The target is a conserved protein from Sulfolobaceae.

Target sequence: MESLDLTTDVEKGTCESGSTYMSLLRFWLEVGGNKEVKVIAWKGRQEGQVDNWVSQMADKGVKIVDKKINSEKVTYIIYLS

Starting minibinder sequence: SPSVYLPALRRARELLDATKEKFHRNRPDLAGDIDEFVAIARRKIREQQARYGARDPQRFRSWLRALIASAQLLYNKAN

This is the structural model for those sequences.
């Protein structure tokens, strides 16, 4: 399963929505869709950006399959169409 | 027939160029990131066109429309 870790290149509290959206779109382009992928995000702001992105892409077949939250990070399984 | 997808292809290319320009102007902190994204997107356009352009032009057009929608979201975030 391909994995995108949004937390490695962005310090907690410095996440910009443009950067997060760009990373997600780039990942989708690279993996080619029609599969489940793992996404790791900082709890809070980055989590909200991922949730928002999936919501805006829902009519294109992107959906959250699973979401696990710990004290600092959220691990998603997302279906990419 | 190429006519099925050509308007979408032109729109996708124009939007990628406009998005790149807008990030360089408004978000120079992300200029390197947008350059890499646009390069990847252009490569994927060539790959999808080679794979589906002649065989299934409607599929290539649909993929282009998804790319346009995605790039539009990114363009709107380059404040």
């Amino acid at each position: 399963m391909e994995s995108l870790d949004l937390t490695t290149d962005v310090e907690k509290g410095t996440c910009e929505s443009g950067s997060t959206y760009m990373s997600l779109l780039r990942f989708w382009l690279e993996v080619g869709g029609n599969k489940e992928v793992k996404v790791i995000a900082w709890k809070g702001r980055q989590e909200g950006q991922v949730d928002n992105w999936v919501s805006q892409m829902a009519d294109k077949g992107v959906k959250i399959v699973d979401k696990k939250i710990n004290s600092e990070k959220v691990t998603y399984i997302i279906y990419l169409s | 027939s190429p006519s099925v997808y050509l308007p979408a292809l032109r729109r996708a290319r124009e939007l990628l160029d406009a998005t790149k320009e807008k990030f360089h102007r408004n978000r120079p902190d992300l200029a390197g990131d947008i350059d890499e994204f646009v390069a990847i997107a252009r490569r994927k356009i060539r790959e999808q066109q080679a794979r589906y352009g002649a065989r299934d032009p409607q599929r290539f057009r649909s993929w282009l429309r998804a790319l346009i929608a995605s790039a539009q979201l990114l363009y709107n975030k380059a404040n």

Every structure and binding outcome here is a computed prediction, not a measurement.

## Candidate 1: L73→I

Problem: Is L73→I, in the binder's third helix, bad news for binding?

Solution: No, the prediction is good news. Leucine rests against the target's Q56 and M57, and isoleucine keeps both while reaching Y21. The binder's A69 also meets target K60. Moving the side chain's branch closer to the backbone may give a better fit beside the aromatic ring. This candidate becomes the baseline, the design on which further mutations are made and judged.

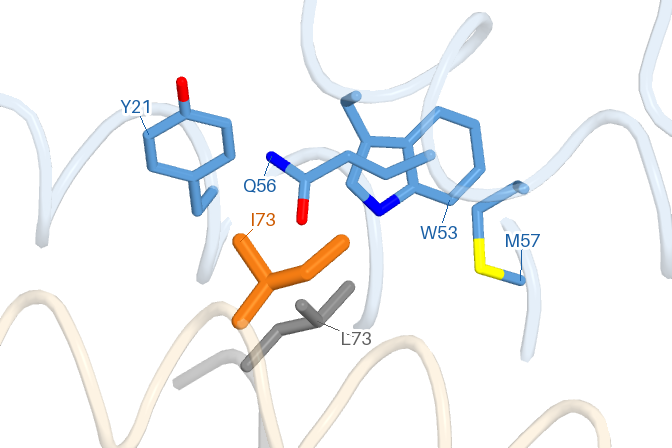
L73→I beside target Y21, W53, Q56 and M57, with the old side chain gray, the new one orange and the target's residues blue. Throughout, dashed lines are the polar contacts of just the one model drawn; the text follows the consensus of the predictions, so the two can differ.

## Candidate 2: F23→M + I73→D

Problem: Is binding enhanced by F23→M + I73→D, in the first and third helices?

Solution: No, predicted binding is greatly diminished. In the baseline, F23 touches target M22, and I73 touches target Y21, Q56 and M57. The variant cannot be placed reliably, so its contacts are unknown. Burying a charged aspartate against tyrosine and methionine is plausibly costly, but neither mutation is tested alone. The baseline stays.

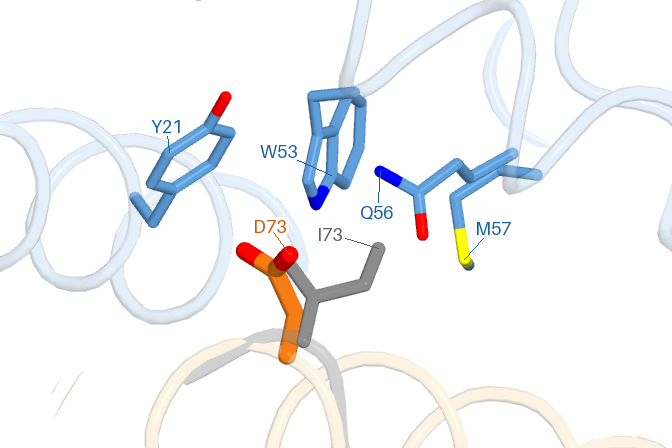
I73→D, with the variant laid onto the earlier design's pose, near target Y21, W53, Q56 and M57.

## Candidate 3: I40→L

Problem: Relative to the baseline, would I40→L in the second helix be expected to raise or lower binding?

Solution: Raise it, most likely. Isoleucine contacts target R26, whereas leucine spreads across R26, L29 and E30. The binder's E36 loses its salt bridge to target R26, and its L67 leaves target L29. Leucine's broader coverage, perhaps helped by its preference for helices, seems to outweigh those losses. The mutation is carried forward.

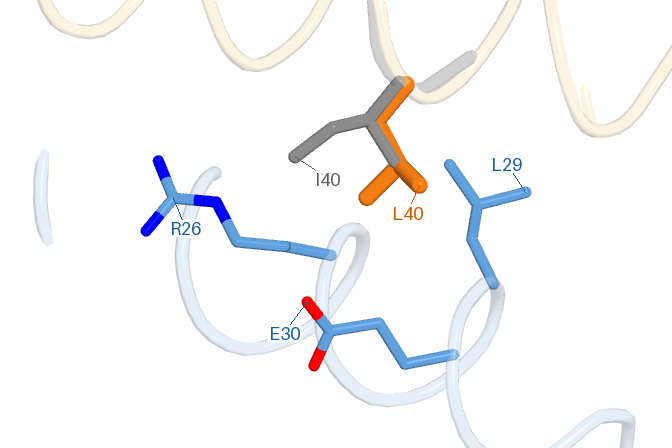
I40→L with target R26, L29 and E30.

## Candidate 4: S70→V

Problem: Suppose S70→V is introduced into the third helix. What happens to binding?

Solution: It is predicted to weaken sharply. Serine sits against target L25 and M57 and forms a hydrogen bond with W53. Valine touches target L25, W28 and M57, but has no hydroxyl to make that bond. Leaving the tryptophan without its polar partner probably costs more than the new packing returns, even with the salt bridge from binder E36 to target R26 restored. Serine stays.

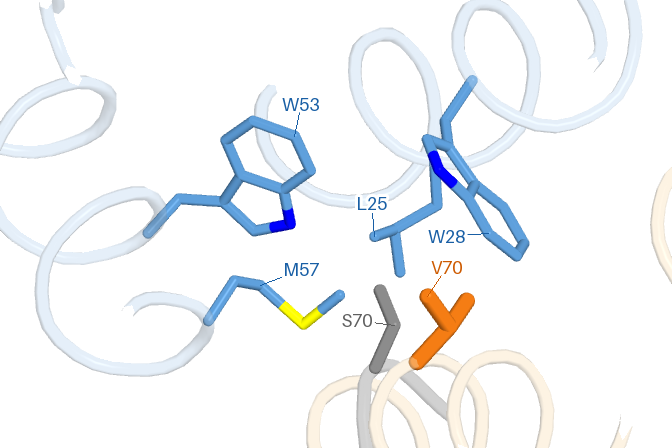
S70→V among target L25, W28, W53 and M57.

## Candidate 5: K77→S

Problem: Does K77→S, near the end of the third helix, give better affinity than the baseline has?

Solution: Yes, far better predicted affinity. Lysine leans on target Y21, while serine contacts both Y21 and S17. The binder's I73 also gains target W53. A small, neutral side chain may let this end of the helix settle where a long, charged one fits awkwardly. This is the new baseline.

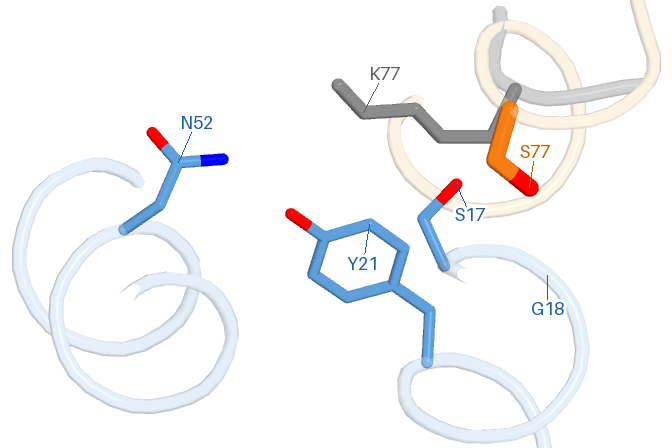
K77→S near target S17, G18, Y21 and N52.

## Candidate 6: I34→V + F37→L

Problem: Is I34→V + F37→L, in the second helix, bad news for binding?

Solution: No, modelled binding improves, and both mutations are kept. Position 34 stays on target M22. Position 37 holds target M22, L25 and R26 but gives up L29.

Elsewhere, binder F23 and L30 reach target G18, and binder D29 comes near the similarly charged target E16. The binder's D33, L67 and A69 lose their respective contacts with target M22, L25 and M57. Smaller hydrophobic side chains may allow the binder to sit more comfortably, though neither mutation can take the credit alone.

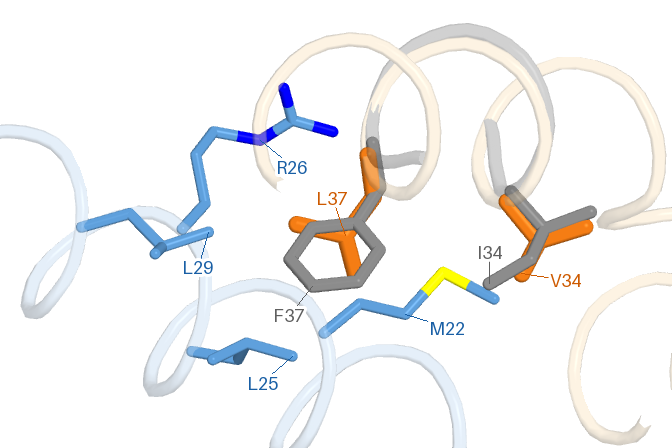
I34→V + F37→L facing target M22, L25, R26 and L29.

## Candidate 7: R27→E + S70→N

Problem: Is binding enhanced by R27→E + S70→N, in the loop after the first helix and in the third helix?

Solution: No, it is essentially unaltered in the prediction. Position 27 trades a salt bridge with target E16 for a pairing of negative charges, while binder D29 moves away from E16. At position 70, asparagine preserves the hydrogen bond to target W53 and the M57 contact, and adds packing against L25 and W53. Keeping that bond may be why it is tolerated. Neither mutation is kept.

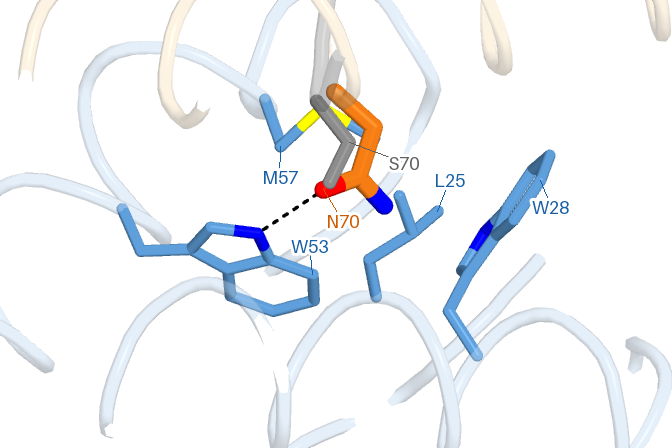
S70→N with target L25, W28, W53 and M57.

## Candidate 8: S70→T

Problem: Would S70→T be expected to raise or lower binding relative to the baseline?

Solution: Neither; it likely leaves binding unchanged. Threonine keeps serine's hydrogen bond to target W53 and its M57 contact, and also presses against L25, W28 and W53. Binder L40 loses target R26. Threonine is shaped much like valine but carries a hydroxyl, which suggests that the hydrogen bond is what matters here, although valine is tested on an earlier baseline. Serine remains.

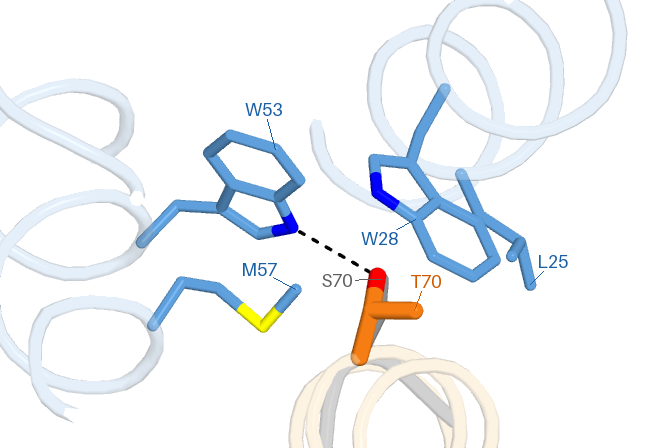
S70→T surrounded by target L25, W28, W53 and M57.

## Candidate 9: I73→T

Problem: Suppose the third helix takes I73→T. What happens to binding?

Solution: Little change is predicted. Isoleucine touches target Y21, W53 and Q56, while threonine retains only Y21. Binder D29 also draws away from target E16. The Y21 contact, which the original leucine lacks, may be the most useful one at this position. The baseline keeps isoleucine.

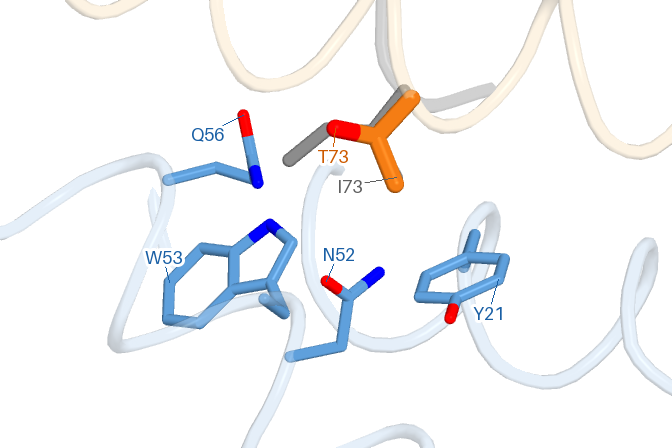
I73→T beside target Y21, N52, W53 and Q56.

## Candidate 10: V34→G

Problem: Does V34→G in the second helix give better affinity than the baseline has?

Solution: No, computed affinity is about equal. Valine lies against target M22, which glycine only grazes, and binder L30 loses its M22 contact too. The contacts do not explain why this costs so little, especially as glycine tends to destabilize helices. Valine stays.

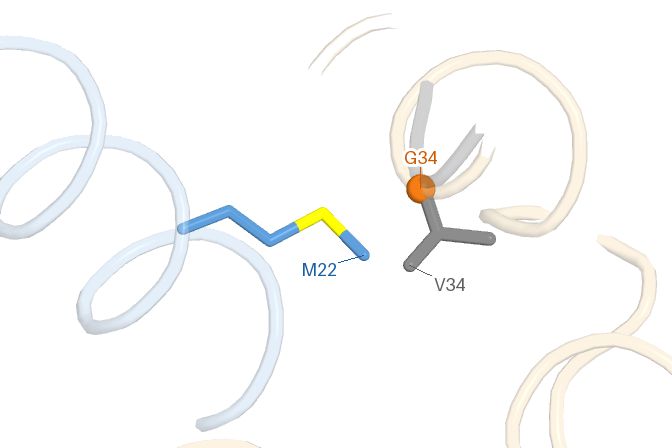
V34→G next to target M22.

## Candidate 11: F23→T + R27→K

Problem: Is F23→T + R27→K, in the first helix and the following loop, bad news for binding?

Solution: The prediction is neither good nor bad. Phenylalanine covers target G18 and M22, whereas threonine hardly reaches M22. Lysine loses arginine's salt bridge to target E16 and finds no lasting partner. Meanwhile, binder L74 gains target G18 and binder D29 leaves E16, which may compensate. The baseline is unchanged.

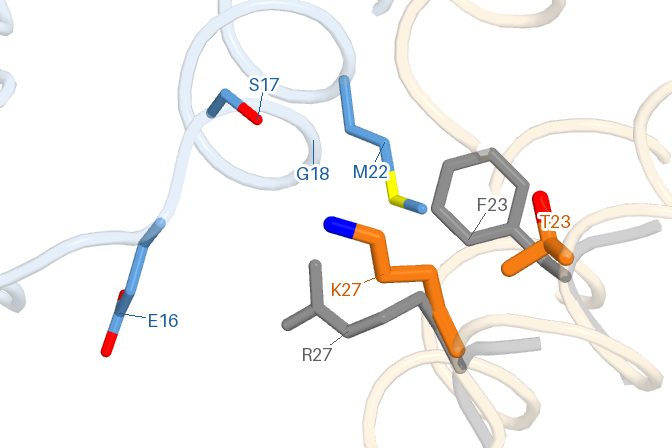
F23→T + R27→K near target E16, S17, G18 and M22.

## Candidate 12: R27→E

Problem: Is binding enhanced by the loop mutation R27→E on its own?

Solution: No, predicted binding is essentially unaltered. The salt bridge with target E16 again gives way to neighboring negative charges, while binder D29 moves off E16 and binder L74 meets target G18. Variants with arginine, lysine and glutamate all fare similarly, perhaps because water screens these charges and the loop can adjust. Arginine is retained.

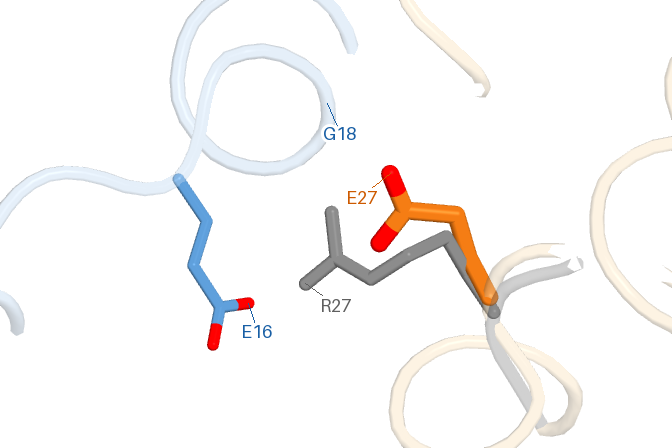
R27→E with target E16 and G18.

## Candidate 13: W63→F

Problem: Compared with the baseline, should W63→F in the third helix raise or lower binding?

Solution: Neither; binding is expected to stay about level. Both side chains lie against target W28 and L29, so the smaller aromatic ring appears sufficient. Binder R65 comes near the similarly positive target K60 without an evident net penalty. The mutation is not carried forward.

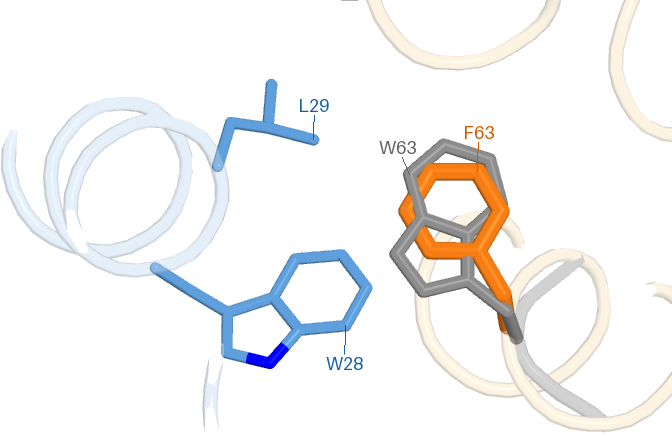
W63→F against target W28 and L29.

## Candidate 14: L30→M

Problem: Suppose L30→M is introduced into the loop before the second helix. What happens to binding?

Solution: Very little, according to the prediction. Methionine keeps leucine's contacts with target G18 and M22 and extends to S19. Binder L74 gains target G18, and binder D29 moves away from target E16. Either hydrophobic side chain seems to cover this patch adequately, and leucine stays.

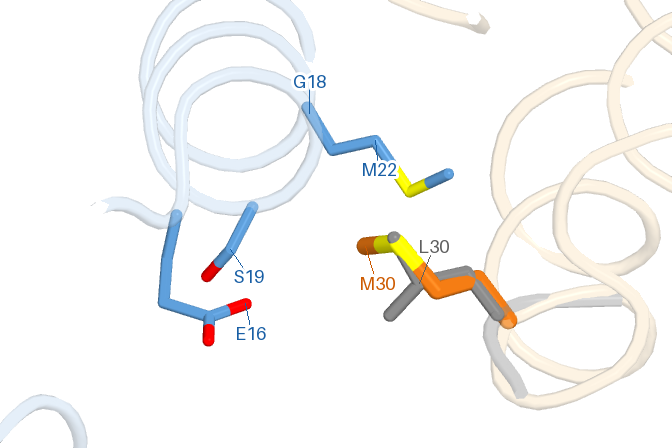
L30→M near target E16, G18, S19 and M22.

## Candidate 15: D33→E

Problem: Does D33→E in the second helix give better affinity than the baseline has?

Solution: No, modelled affinity is about equal. Aspartate only brushes target M22 and R26, and glutamate does the same. Its extra length produces no salt bridge with the arginine, consistent with a position on the fringe of the interface. Aspartate is retained.

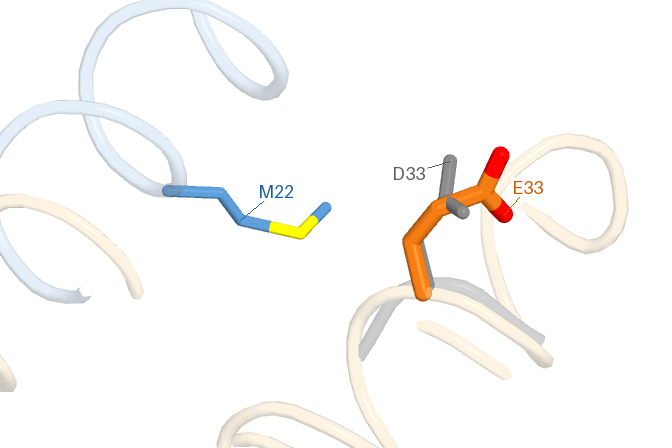
D33→E beside target M22.

## Candidate 16: R65→Y + A71→W

Problem: Is R65→Y + A71→W, in the third helix, bad news for binding?

Solution: Yes, predicted binding is weaker. Position 65 scarcely meets target K60 with either side chain. At position 71, tryptophan turns alanine's glancing contact with target L25 into a full one. Binder I73 gains target M57, but binder W63 loses target L29. The bulky new tryptophan may disturb nearby packing, though its effect cannot be separated from the tyrosine's. Both are set aside.

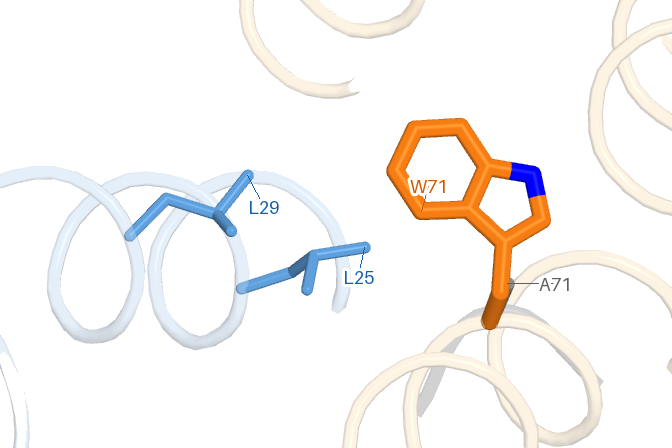
A71→W with target L25 and L29.

## Candidate 17: L30→F

Problem: Would the loop mutation L30→F be expected to raise or lower binding?

Solution: Neither, most likely. Phenylalanine stays on target M22 and exchanges leucine's G18 contact for S19, while binder D29 leaves target E16. Together with the methionine result, this suggests that the loop accommodates several hydrophobic shapes. The baseline keeps leucine.

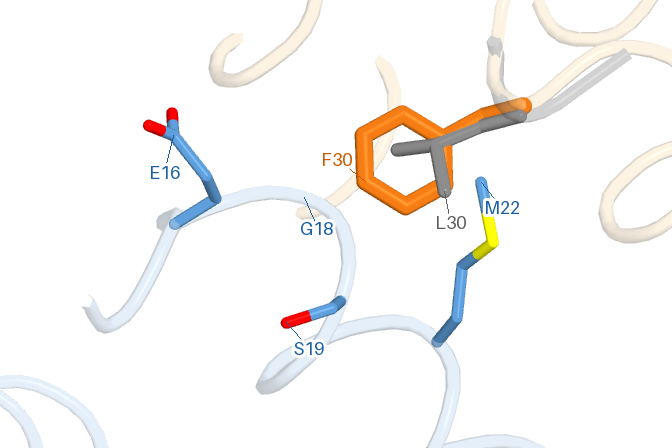
L30→F alongside target E16, G18, S19 and M22.

## Candidate 18: K44→V

Problem: Suppose the second helix takes K44→V. What happens to binding?

Solution: It is expected to change very little. Lysine and valine both touch target L29, although binder L40 loses target E30 in the variant. Lysine probably makes this contact through its hydrocarbon stem, a role valine can also fill without a charge. Lysine stays.

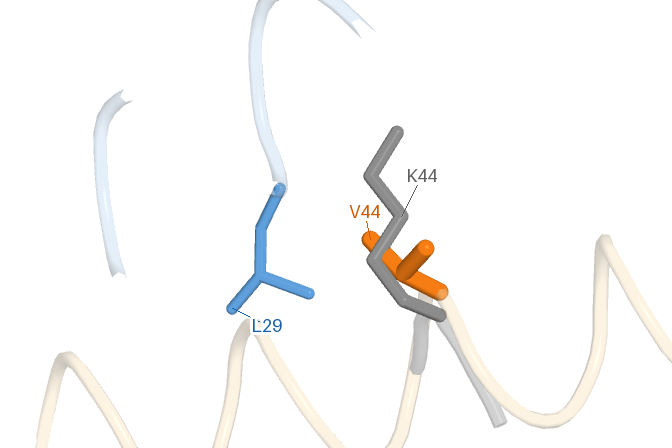
K44→V next to target L29.

## Candidate 19: A69→L

Problem: Does A69→L in the third helix give better affinity than the baseline has?

Solution: No, predicted affinity is about equal. Alanine skims target M57 and K60, while leucine rests properly against K60. Binder D29 also moves off target E16. Contact with a flexible lysine may simply be worth little, and the mutation is not kept.

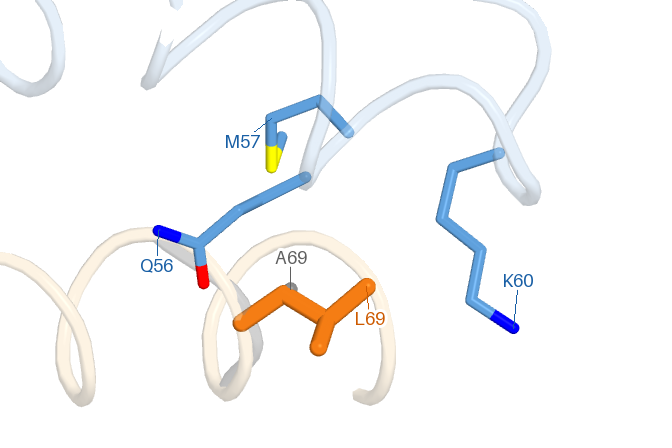
A69→L near target Q56, M57 and K60.

## The overall best design

Candidate 6 ranks best, with predicted binding far better than the starting design's and a confidently modelled interface. It carries I34→V + F37→L + I40→L + L73→I + K77→S.

Final sequence: SPSVYLPALRRARELLDATKEKFHRNRPDLAGDVDELVALARRKIREQQARYGARDPQRFRSWLRALIASAQILYNSAN

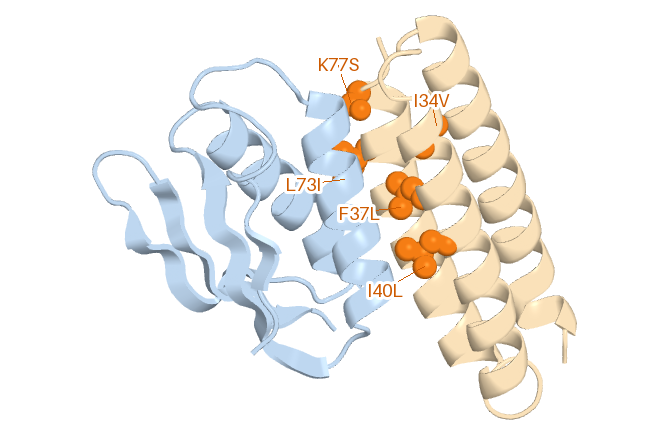
The whole final complex, with the target pale blue, the binder pale orange and the side chains at mutated positions 34, 37, 40, 73 and 77 as orange spheres.

## What this target wants from a binder

The predictions favor moderately sized hydrophobic side chains along the target helix bearing M22, L25, R26 and L29. On the binder's second helix, that means leucine at 40, and leucine at 37 together with valine at 34, though 34 also tolerates glycine.

On the binder's third helix, they favor a side chain at 70 that can hydrogen bond with target W53: serine, threonine or, in a paired test, asparagine. Around target Y21, they favor isoleucine or threonine at binder position 73 and, strongly, serine over lysine at 77. Either tryptophan or phenylalanine at 63 covers target W28 and L29. Binder A66, L67 and L74 also line the interface, but their preferences are untested.

The clearest thing to avoid is valine at binder position 70, probably because it removes the hydrogen bond. Aspartate at 73 and tryptophan at 71 also deserve caution, although each appears only alongside another mutation. The binder's positions 27, 30, 33, 44 and 69 tolerate the changes tried, and an added contact there does not by itself improve predicted binding.